The target was large ribosomal subunit protein mL53 from Zoopagales, possibly just one domain of it: MTSIVRHLTQVTATIPSMHRGNKSCRVFLARIMTDEALRSNPTCKFQVNLVDDIQQASQLHVVFRDGLKMDLATASMKPEEILEAVGKHARKLQDKADAMG

The starting binder was a nanobody, numbered here straight along its chain: QVQLQESGGGLVQAGGSLRLSCAASGSVRSIGIVTWYRQAPGKQREWVATMFPRVKPQYASSVEGRFTLSRDNAKNTVYLQMNSLKPEDTAVYYCNLERGEDSYWGQGTQVTVSS

Computed backbone of the complex, before any changes:
Amino acid sequence: MTSIVRHLTQVTATIPSMHRGNKSCRVFLARIMTDEALRSNPTCKFQVNLVDDIQQASQLHVVFRDGLKMDLATASMKPEEILEAVGKHARKLQDKADAMG
Amino acid sequence: QVQLQESGGGLVQAGGSLRLSCAASGSVRSIGIVTWYRQAPGKQREWVATMFPRVKPQYASSVEGRFTLSRDNAKNTVYLQMNSLKPEDTAVYYCNLERGEDSYWGQGTQVTVSS
């Protein structure tokens, strides 16, 4: 499976500092930020803002290599829902790359 | 299948320094997301510092400027350098590693700062 990170240029997240409340964004980041994925795209920029207030909604902003920007309010999402939303466009870009290659 | 061992705690006078270590062993390919938490008796656990891969460490305001989080990926070990310690830093310090959906905790190491 091709890494989602391969198709991103920027990932910006605001997440709770404690392991309380919804952890989906944190889990999503942990799943995609593997050594292999990060090596596949060394230019992707990551910004993660940790906040003390567990009442703040988790926010995820991603930018794809085609310029598409996606904003997700992740407080009410499961990790696989986040992966599906981001992964759907990443797969579209991968299919386009495969057709060209 | 990952085991974490914290070490480096102890008794130190205010103004002193300690270096905590968190060594990961077992089926470890990478450290992932590293977080230190602490808990003083009768208090809620509080966040101390976190390091995501490729992101500069971030610190709780109470420790910023005094604590430095670092990692040695070759040794699968994480360090928390604690300088200018205060009695308020007295707590059990816990290391947490997150990799994918997995979360691993150590047993904690006691830090006691006397006046």
């Amino acid at each position: 499976m091709t890494s989602i990170v391969r198709h991103l240029t920027q990932v910006t997240a605001t997440i709770p500092s404690m392991h309380r409340g919804n952890k989906s964004c944190r889990v999503f980041l942990a799943r995609i930020m593997t050594d292999e994925a990060l090596r596949s795209n060394p230019t992707c920029k990551f910004q993660v803002n940790l906040v003390d207030d567990i009442q703040q909604a988790s926010q995820l902003h991603v930018v794809f290599r085609d310029g598409l920007k996606m904003d997700l309010a992740t407080a009410s999402m499961k990790p696989e829902e986040i992966l599906e939303a981001v992964g759907k466009h990443a797969r579209k870009l991968q299919d386009k790359a495969d057709a060209m290659g | 299948q990952v085991q974490l061992q914290e070490s480096g705690g102890g008794l130190v006078q205010a103004g002193g320094s300690l270096r905590l270590s968190c060594a990961a062993s077992g089926s470890v390919r990478s450290i992932g997301i590293v977080t230190w938490y602490r808990q003083a008796p009768g208090k809620q656990r509080e966040w101390v510092a976190t390091m995501f891969p490729r992101v500069k460490p971030q610190y709780a305001s109470s420790v910023e400027g005094r604590f430095t989080l670092s990692r040695d990926n070759a040794k699968n070990t994480v360090y928390l350098q604690m300088n200018s310690l205060k009695p308020e830093d007295t707590a059990v310090y816990y290391c947490n590693l997150e990799r994918g959906e997995d979360s691993y905790w150590g047993q904690g190491t006691q830090v006691t700062v006397s006046s």

The site combined a helical face running from the target's Arg26 to Arg39, strand residues including Ile15, Phe46, Val48 and Leu50, and loops around Met18 and Pro42. The nanobody's CDR2 lay across the strands and reached the Pro42 loop, CDR1 and CDR3 met the helical face, and the framework touched the Met18 loop.

Every structure here was modeled, and every effect on binding is a prediction drawn from those models, not a measurement. Each design was built on the best so far, the incumbent, and compared with it.

## Design 1

With arginine in place of Ser103 in CDR3, the binder was predicted to be on par with the incumbent, which stayed. The serine had made no steady contact. Arginine hydrogen-bonded to the target's His19 but brought its positive charge near the target's Lys23, so attraction and repulsion may have canceled.

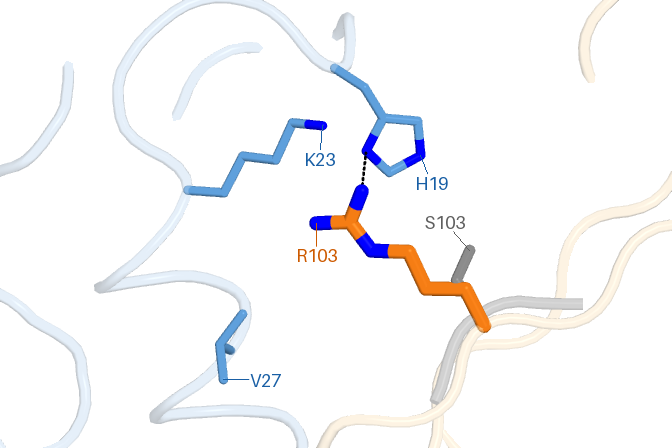
Arginine in place of Ser103 near the target's His19, Lys23 and Val27, with the old side chain gray, the new one orange and target residues blue. Only one of the repeated predictions is pictured each time, with dashes for its possible hydrogen bonds; the text follows the consensus of the predictions, so the two can differ.

## Design 2

The predicted effect of leucine in place of Thr50 in CDR2 was a reduction in binding. Both side chains rested against the target's Leu50, so the extra bulk found no new partner. It may simply have crowded the interface, and the threonine stayed.

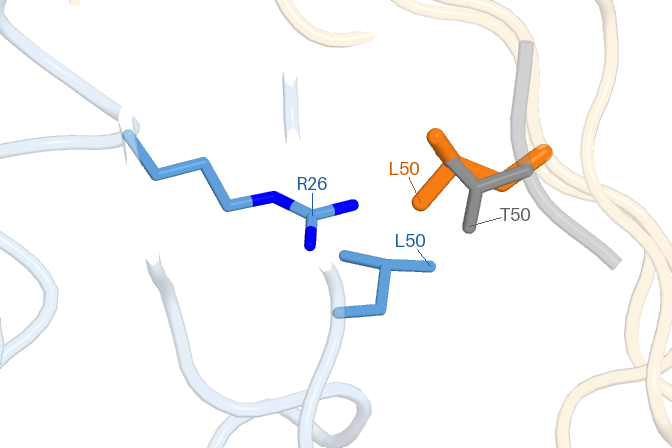
Leucine in place of the binder's Thr50, with the target's Arg26 and Leu50.

## Design 3

As far as predicted binding went, phenylalanine in place of Val55 in CDR2 was detrimental. Valine had touched the target's Phe46, and the ring added Met33 and Leu38. But the binder's Phe52 lost the target's Ile15, and its Arg54 lost a hydrogen bond to the Leu38 backbone. The ring apparently gained contacts at its neighbors' expense.

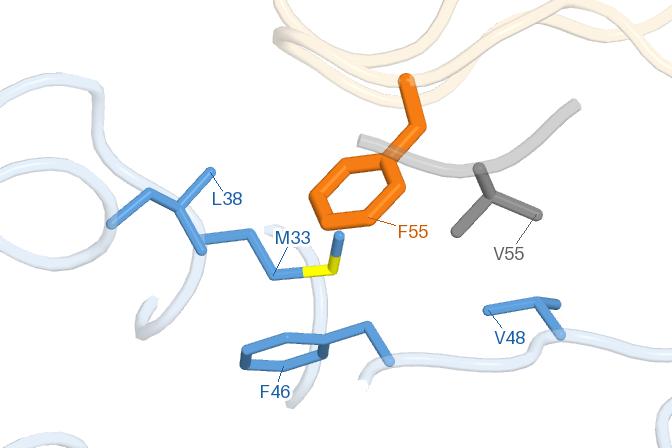
Phenylalanine in place of Val55, with the target's Met33, Leu38, Phe46 and Val48.

## Design 4

With leucine in place of Ser30 in CDR1 and alanine in place of Thr50, the binder was predicted to hold tighter, and it became the incumbent. Serine had grazed the target's Asp35, whereas leucine had no steady partner, and alanine only brushed the target's Leu50. Nearby, the binder's Ile31 gained contact with the target's Asp35, and its Ile33 with Leu29. A smaller residue 50 may have let the surfaces settle together, though neither mutation was tested alone.

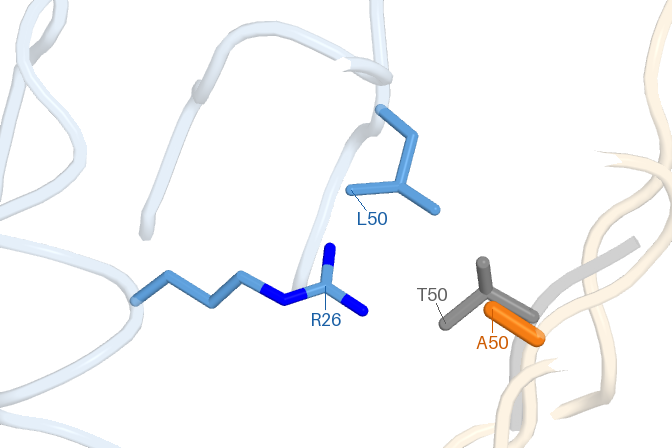
Alanine in place of the binder's Thr50, with the target's Arg26 and Leu50.

## Design 5

The predicted effect of glutamine in place of Glu101 in CDR3 was an improvement, and the mutation was carried forward. Both residues lay against the target's Arg31, so the contacts did not explain the gain. The starting salt bridge there was already absent in the incumbent, and perhaps a neutral amide was easier to bury than an unpaired charge.

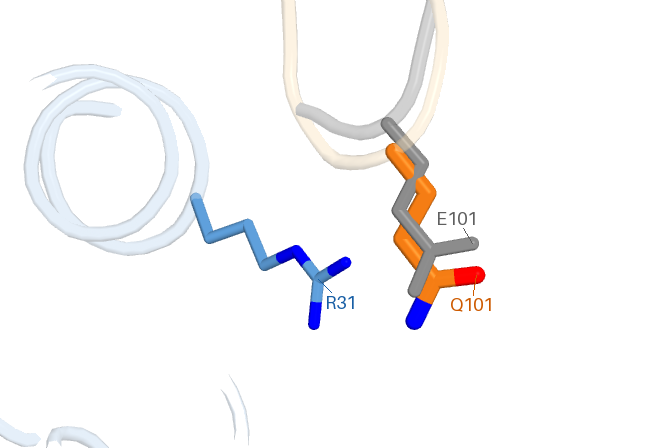
Glutamine in place of Glu101, with the target's Arg31.

## Design 6

For predicted binding, histidine in place of Ile31 in CDR1 with tyrosine in place of Phe52 in CDR2 was strongly detrimental. Histidine kept the contact with the target's Asp35 and added a hydrogen bond. Tyrosine held the target's Leu29, Val48 and Leu50 but lost Ile15, Met18 and Arg26. That lost packing was a plausible cause, although the pairing left it uncertain.

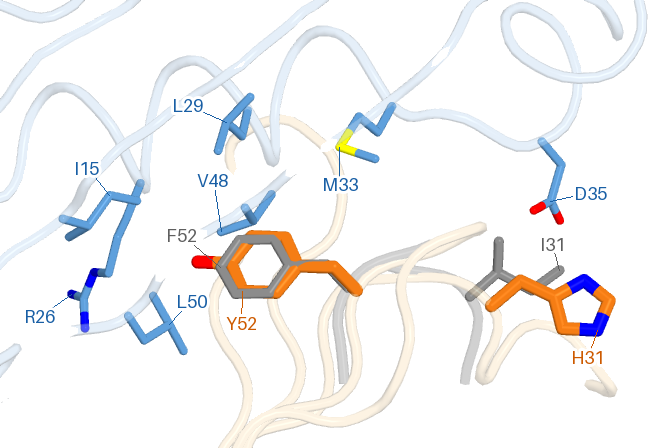
Histidine in place of Ile31 and tyrosine in place of Phe52, with target residues including Ile15, Leu29, Asp35 and Val48.

## Design 7

With tryptophan in place of Thr35 in CDR1 and leucine in place of Ala50, the binder was expected to be far looser than the incumbent. Position 35 traded the target's Met18 for Arg26, and leucine pressed on the target's Leu50, which alanine had only skimmed. The binder's Tyr37 and Phe52 also lost Met18. Together, the larger side chains probably overfilled this space.

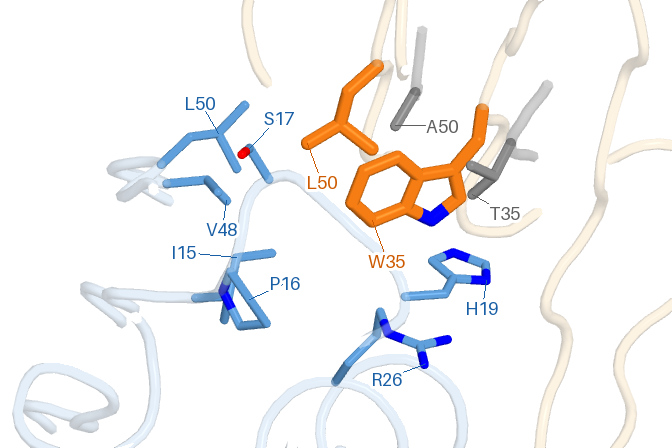
Tryptophan in place of Thr35 and leucine in place of Ala50, with target residues including Ser17, His19, Arg26 and Leu50.

## Design 8

The predicted effect of tryptophan in place of Arg54 with phenylalanine in place of Val55, both in CDR2, was a large reduction in binding. The model could not place this binder reliably. Arginine had hydrogen-bonded to the target's backbone at Leu38, Asn41 and Cys44, a spread that tryptophan's single donor could hardly cover. The phenylalanine had already been unfavorable alone, so both may have contributed.

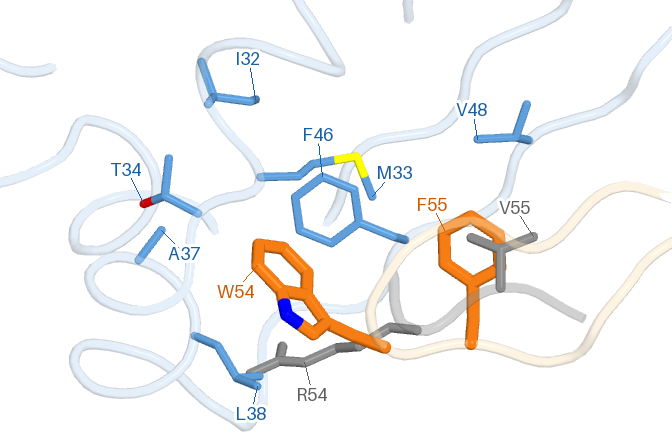
Tryptophan in place of Arg54 and phenylalanine in place of Val55, with target residues including Met33, Leu38, Phe46 and Val48.

## Design 9

In terms of computed binding, asparagine in place of Gln58 in CDR2 was detrimental. The shorter amide kept the hydrogen bonds to the target's backbone at Val48 and Leu50. However, the binder's Phe52 lost the target's Ile15 and Met18, and its Tyr37 lost a bond to the Met18 backbone. Keeping the same bonds with less reach may have pulled the binder out of position.

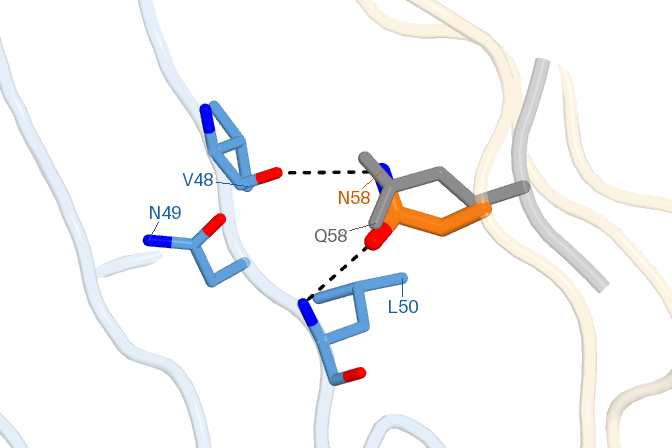
Asparagine in place of Gln58, with the target's Val48, Asn49 and Leu50.

## Design 10

With tyrosine in place of Phe52 and lysine in place of Arg54, predicted binding was much looser than the incumbent's. Tyrosine again lost the target's Ile15, Met18 and Arg26. Lysine kept the positive charge and still touched the target's Leu38, but exchanged arginine's backbone bonds for one to Pro42. An amine seemed a poor substitute for the broad guanidinium group, though its share of the loss was unknown.

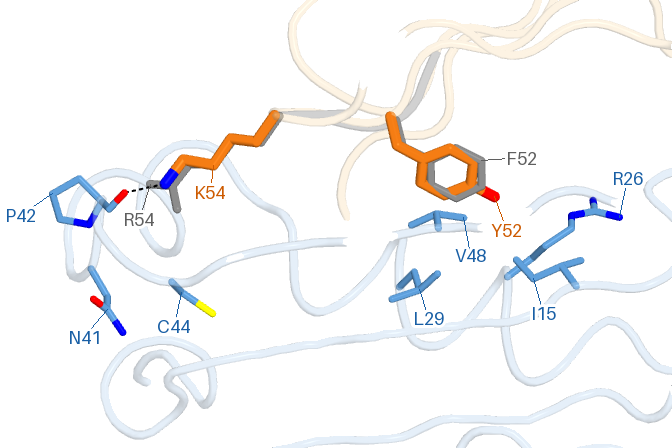
Tyrosine in place of Phe52 and lysine in place of Arg54, with target residues including Ile15, Leu29, Asn41, Pro42 and Cys44.

## Design 11

The computed effect of methionine in place of Arg54 with leucine in place of Gln58 was a steep drop in binding. No dependable binding arrangement emerged. Neither new side chain could donate a hydrogen bond, so the pair presumably removed CDR2's hold on both the target's Pro42 loop and its Val48 strand.

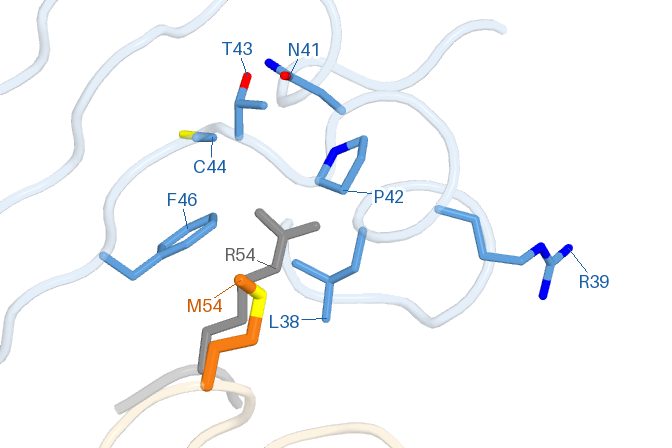
Methionine in place of Arg54, with target residues including Leu38, Asn41, Pro42, Cys44 and Phe46.

## Design 12

As far as modeled binding went, phenylalanine in place of Pro53 in CDR2 with asparagine in place of Gly100 in CDR3 was very detrimental. Proline had touched the target's Met33 and Leu38, and phenylalanine kept only Leu38. Asparagine preserved glycine's backbone hydrogen bond to the target's Ala30. Proline and glycine both shape loops, so either mutation might have added strain that the contacts did not show.

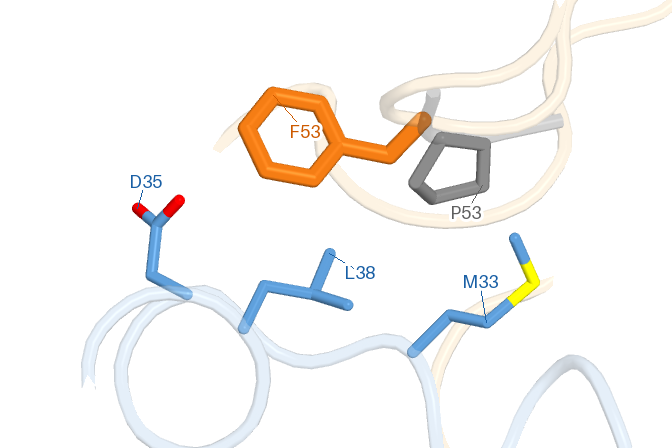
Phenylalanine in place of Pro53, with the target's Met33, Asp35 and Leu38.

## Design 13

With valine in place of Ile31, the binder was expected to match the incumbent, which stayed. Valine still touched the target's Asp35, although the binder's Pro53 lost the target's Leu38. Isoleucine's extra carbon seemed to matter little here.

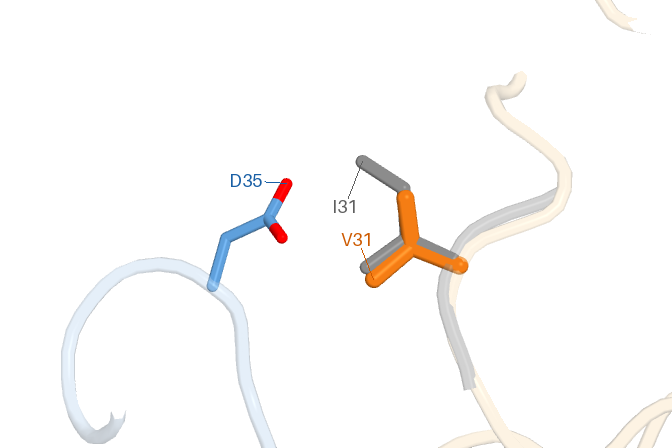
Valine in place of Ile31, with the target's Asp35.

## Design 14

The predicted effect of methionine in place of Pro53 with phenylalanine in place of Arg54 was a large reduction in binding. The binder's position was too uncertain to read new contacts. The pair gave up both proline's rigidity beside the target's Met33 and arginine's bonds to the target's backbone, and either loss could have mattered.

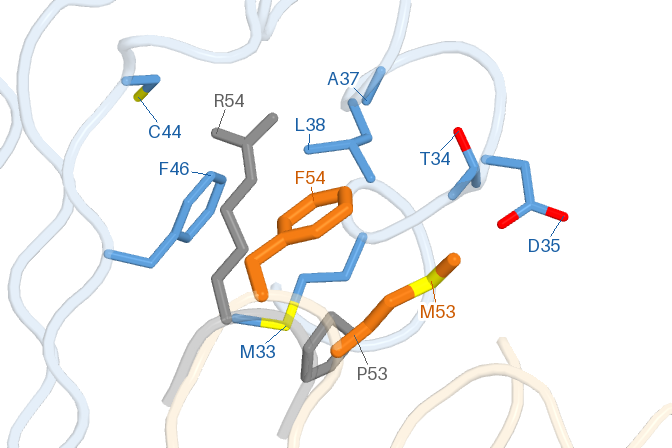
Methionine in place of Pro53 and phenylalanine in place of Arg54, with target residues including Met33, Leu38, Cys44 and Phe46.

## Design 15

For predicted binding, valine in place of Ile33 in CDR1 was detrimental. Isoleucine had reached the target's Leu29 and Ala30, while valine reached only Ala30. The trimming tolerated at binder position 31 apparently cost a useful hydrophobic contact here.

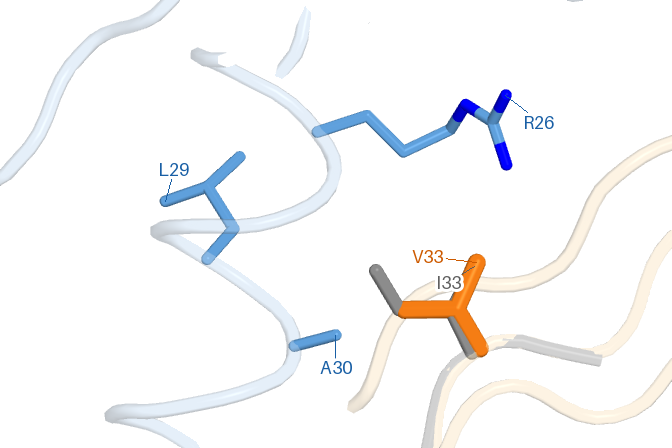
Valine in place of Ile33, with the target's Arg26, Leu29 and Ala30.

## Design 16

With tyrosine in place of Phe52 as the only mutation, the binder was predicted to be far looser than the incumbent. Contacts with the target's Ile15, Met18 and Arg26 disappeared again, suggesting that this largely hydrophobic pocket could not accommodate a hydroxyl. This mutation could by itself account for designs 6 and 10, leaving their histidine and lysine unjudged.

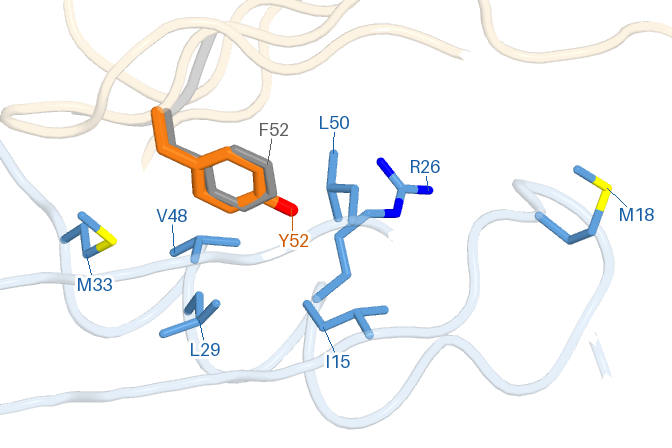
Tyrosine in place of Phe52, with target residues including Ile15, Met18, Arg26, Leu29 and Val48.

## Design 17

The modeled effect of isoleucine in place of Phe52 was a large reduction in binding. Isoleucine kept the target's Val48 and Leu50 and picked up Met33, but lost Ile15, Met18, Arg26 and Leu29. Hydrophobicity alone was seemingly insufficient without the length and flat shape of the ring.

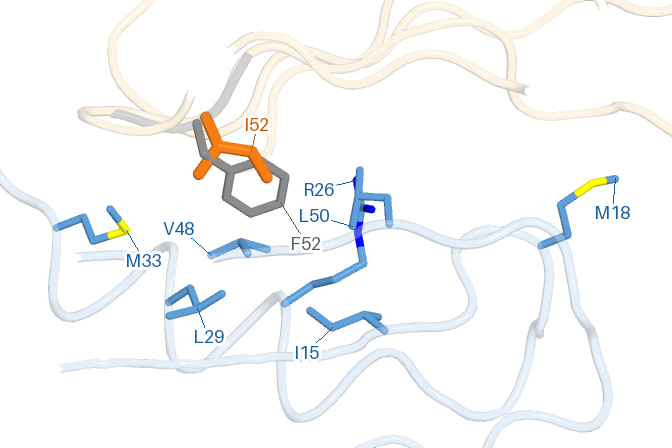
Isoleucine in place of Phe52, with target residues including Ile15, Leu29, Met33, Val48 and Leu50.

## Design 18

As far as predicted binding went, leucine in place of Ile31 with aspartate in place of Glu98 in CDR3 was detrimental. Leucine still touched the target's Asp35. Aspartate kept the salt bridge to the target's Arg26 but no longer packed against it, and the binder's Phe52 lost Arg26 too. The shorter acid may have been responsible, but it was not tested separately.

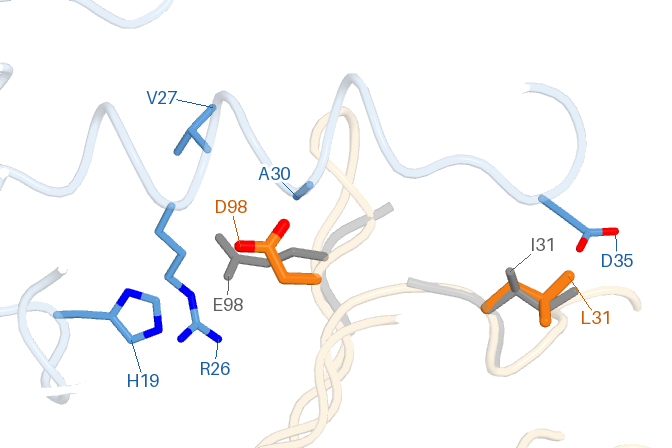
Leucine in place of Ile31 and aspartate in place of Glu98, with target residues including His19, Arg26 and Asp35.

## What the predictions favored

The best overall was design 5, with leucine in place of Ser30, alanine in place of Thr50 and glutamine in place of Glu101. It had a confidently modeled interface and was predicted to bind better than the starting nanobody.

Its sequence was: QVQLQESGGGLVQAGGSLRLSCAASGSVRLIGIVTWYRQAPGKQREWVAAMFPRVKPQYASSVEGRFTLSRDNAKNTVYLQMNSLKPEDTAVYYCNLERGQDSYWGQGTQVTVSS

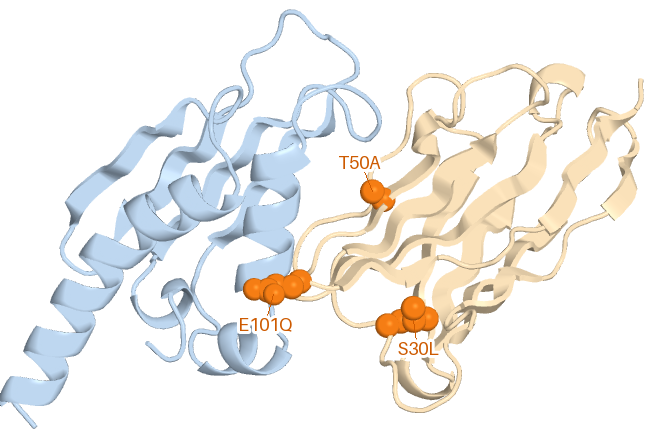
The final complex, with the target pale blue, the binder pale orange and the side chains that differ from the start as orange spheres.

The predictions favored a binder anchored by CDR2. Position 52 needed phenylalanine in the pocket around the target's Ile15, Leu29 and Val48, and position 58 needed glutamine's reach to the strand backbone. Arg54 bonded to the target's backbone from Leu38 to Cys44, and every design replacing it fared much worse, though always with a second mutation.

Around that core, the models preferred isoleucine at binder position 33 against the target's Leu29, and neutral glutamine at 101 against its Arg31. Position 31 accepted isoleucine or valine. On evidence from paired mutations only, they also favored keeping the binder's Pro53, Gly100 and Glu98, the last paired with the target's Arg26.

The predictions argued against added bulk at binder positions 50 and 55, and perhaps 35, against a hydroxyl or a missing ring at 52, and against shortening 33 or 58. A new contact was of little use when the neighboring residues lost theirs.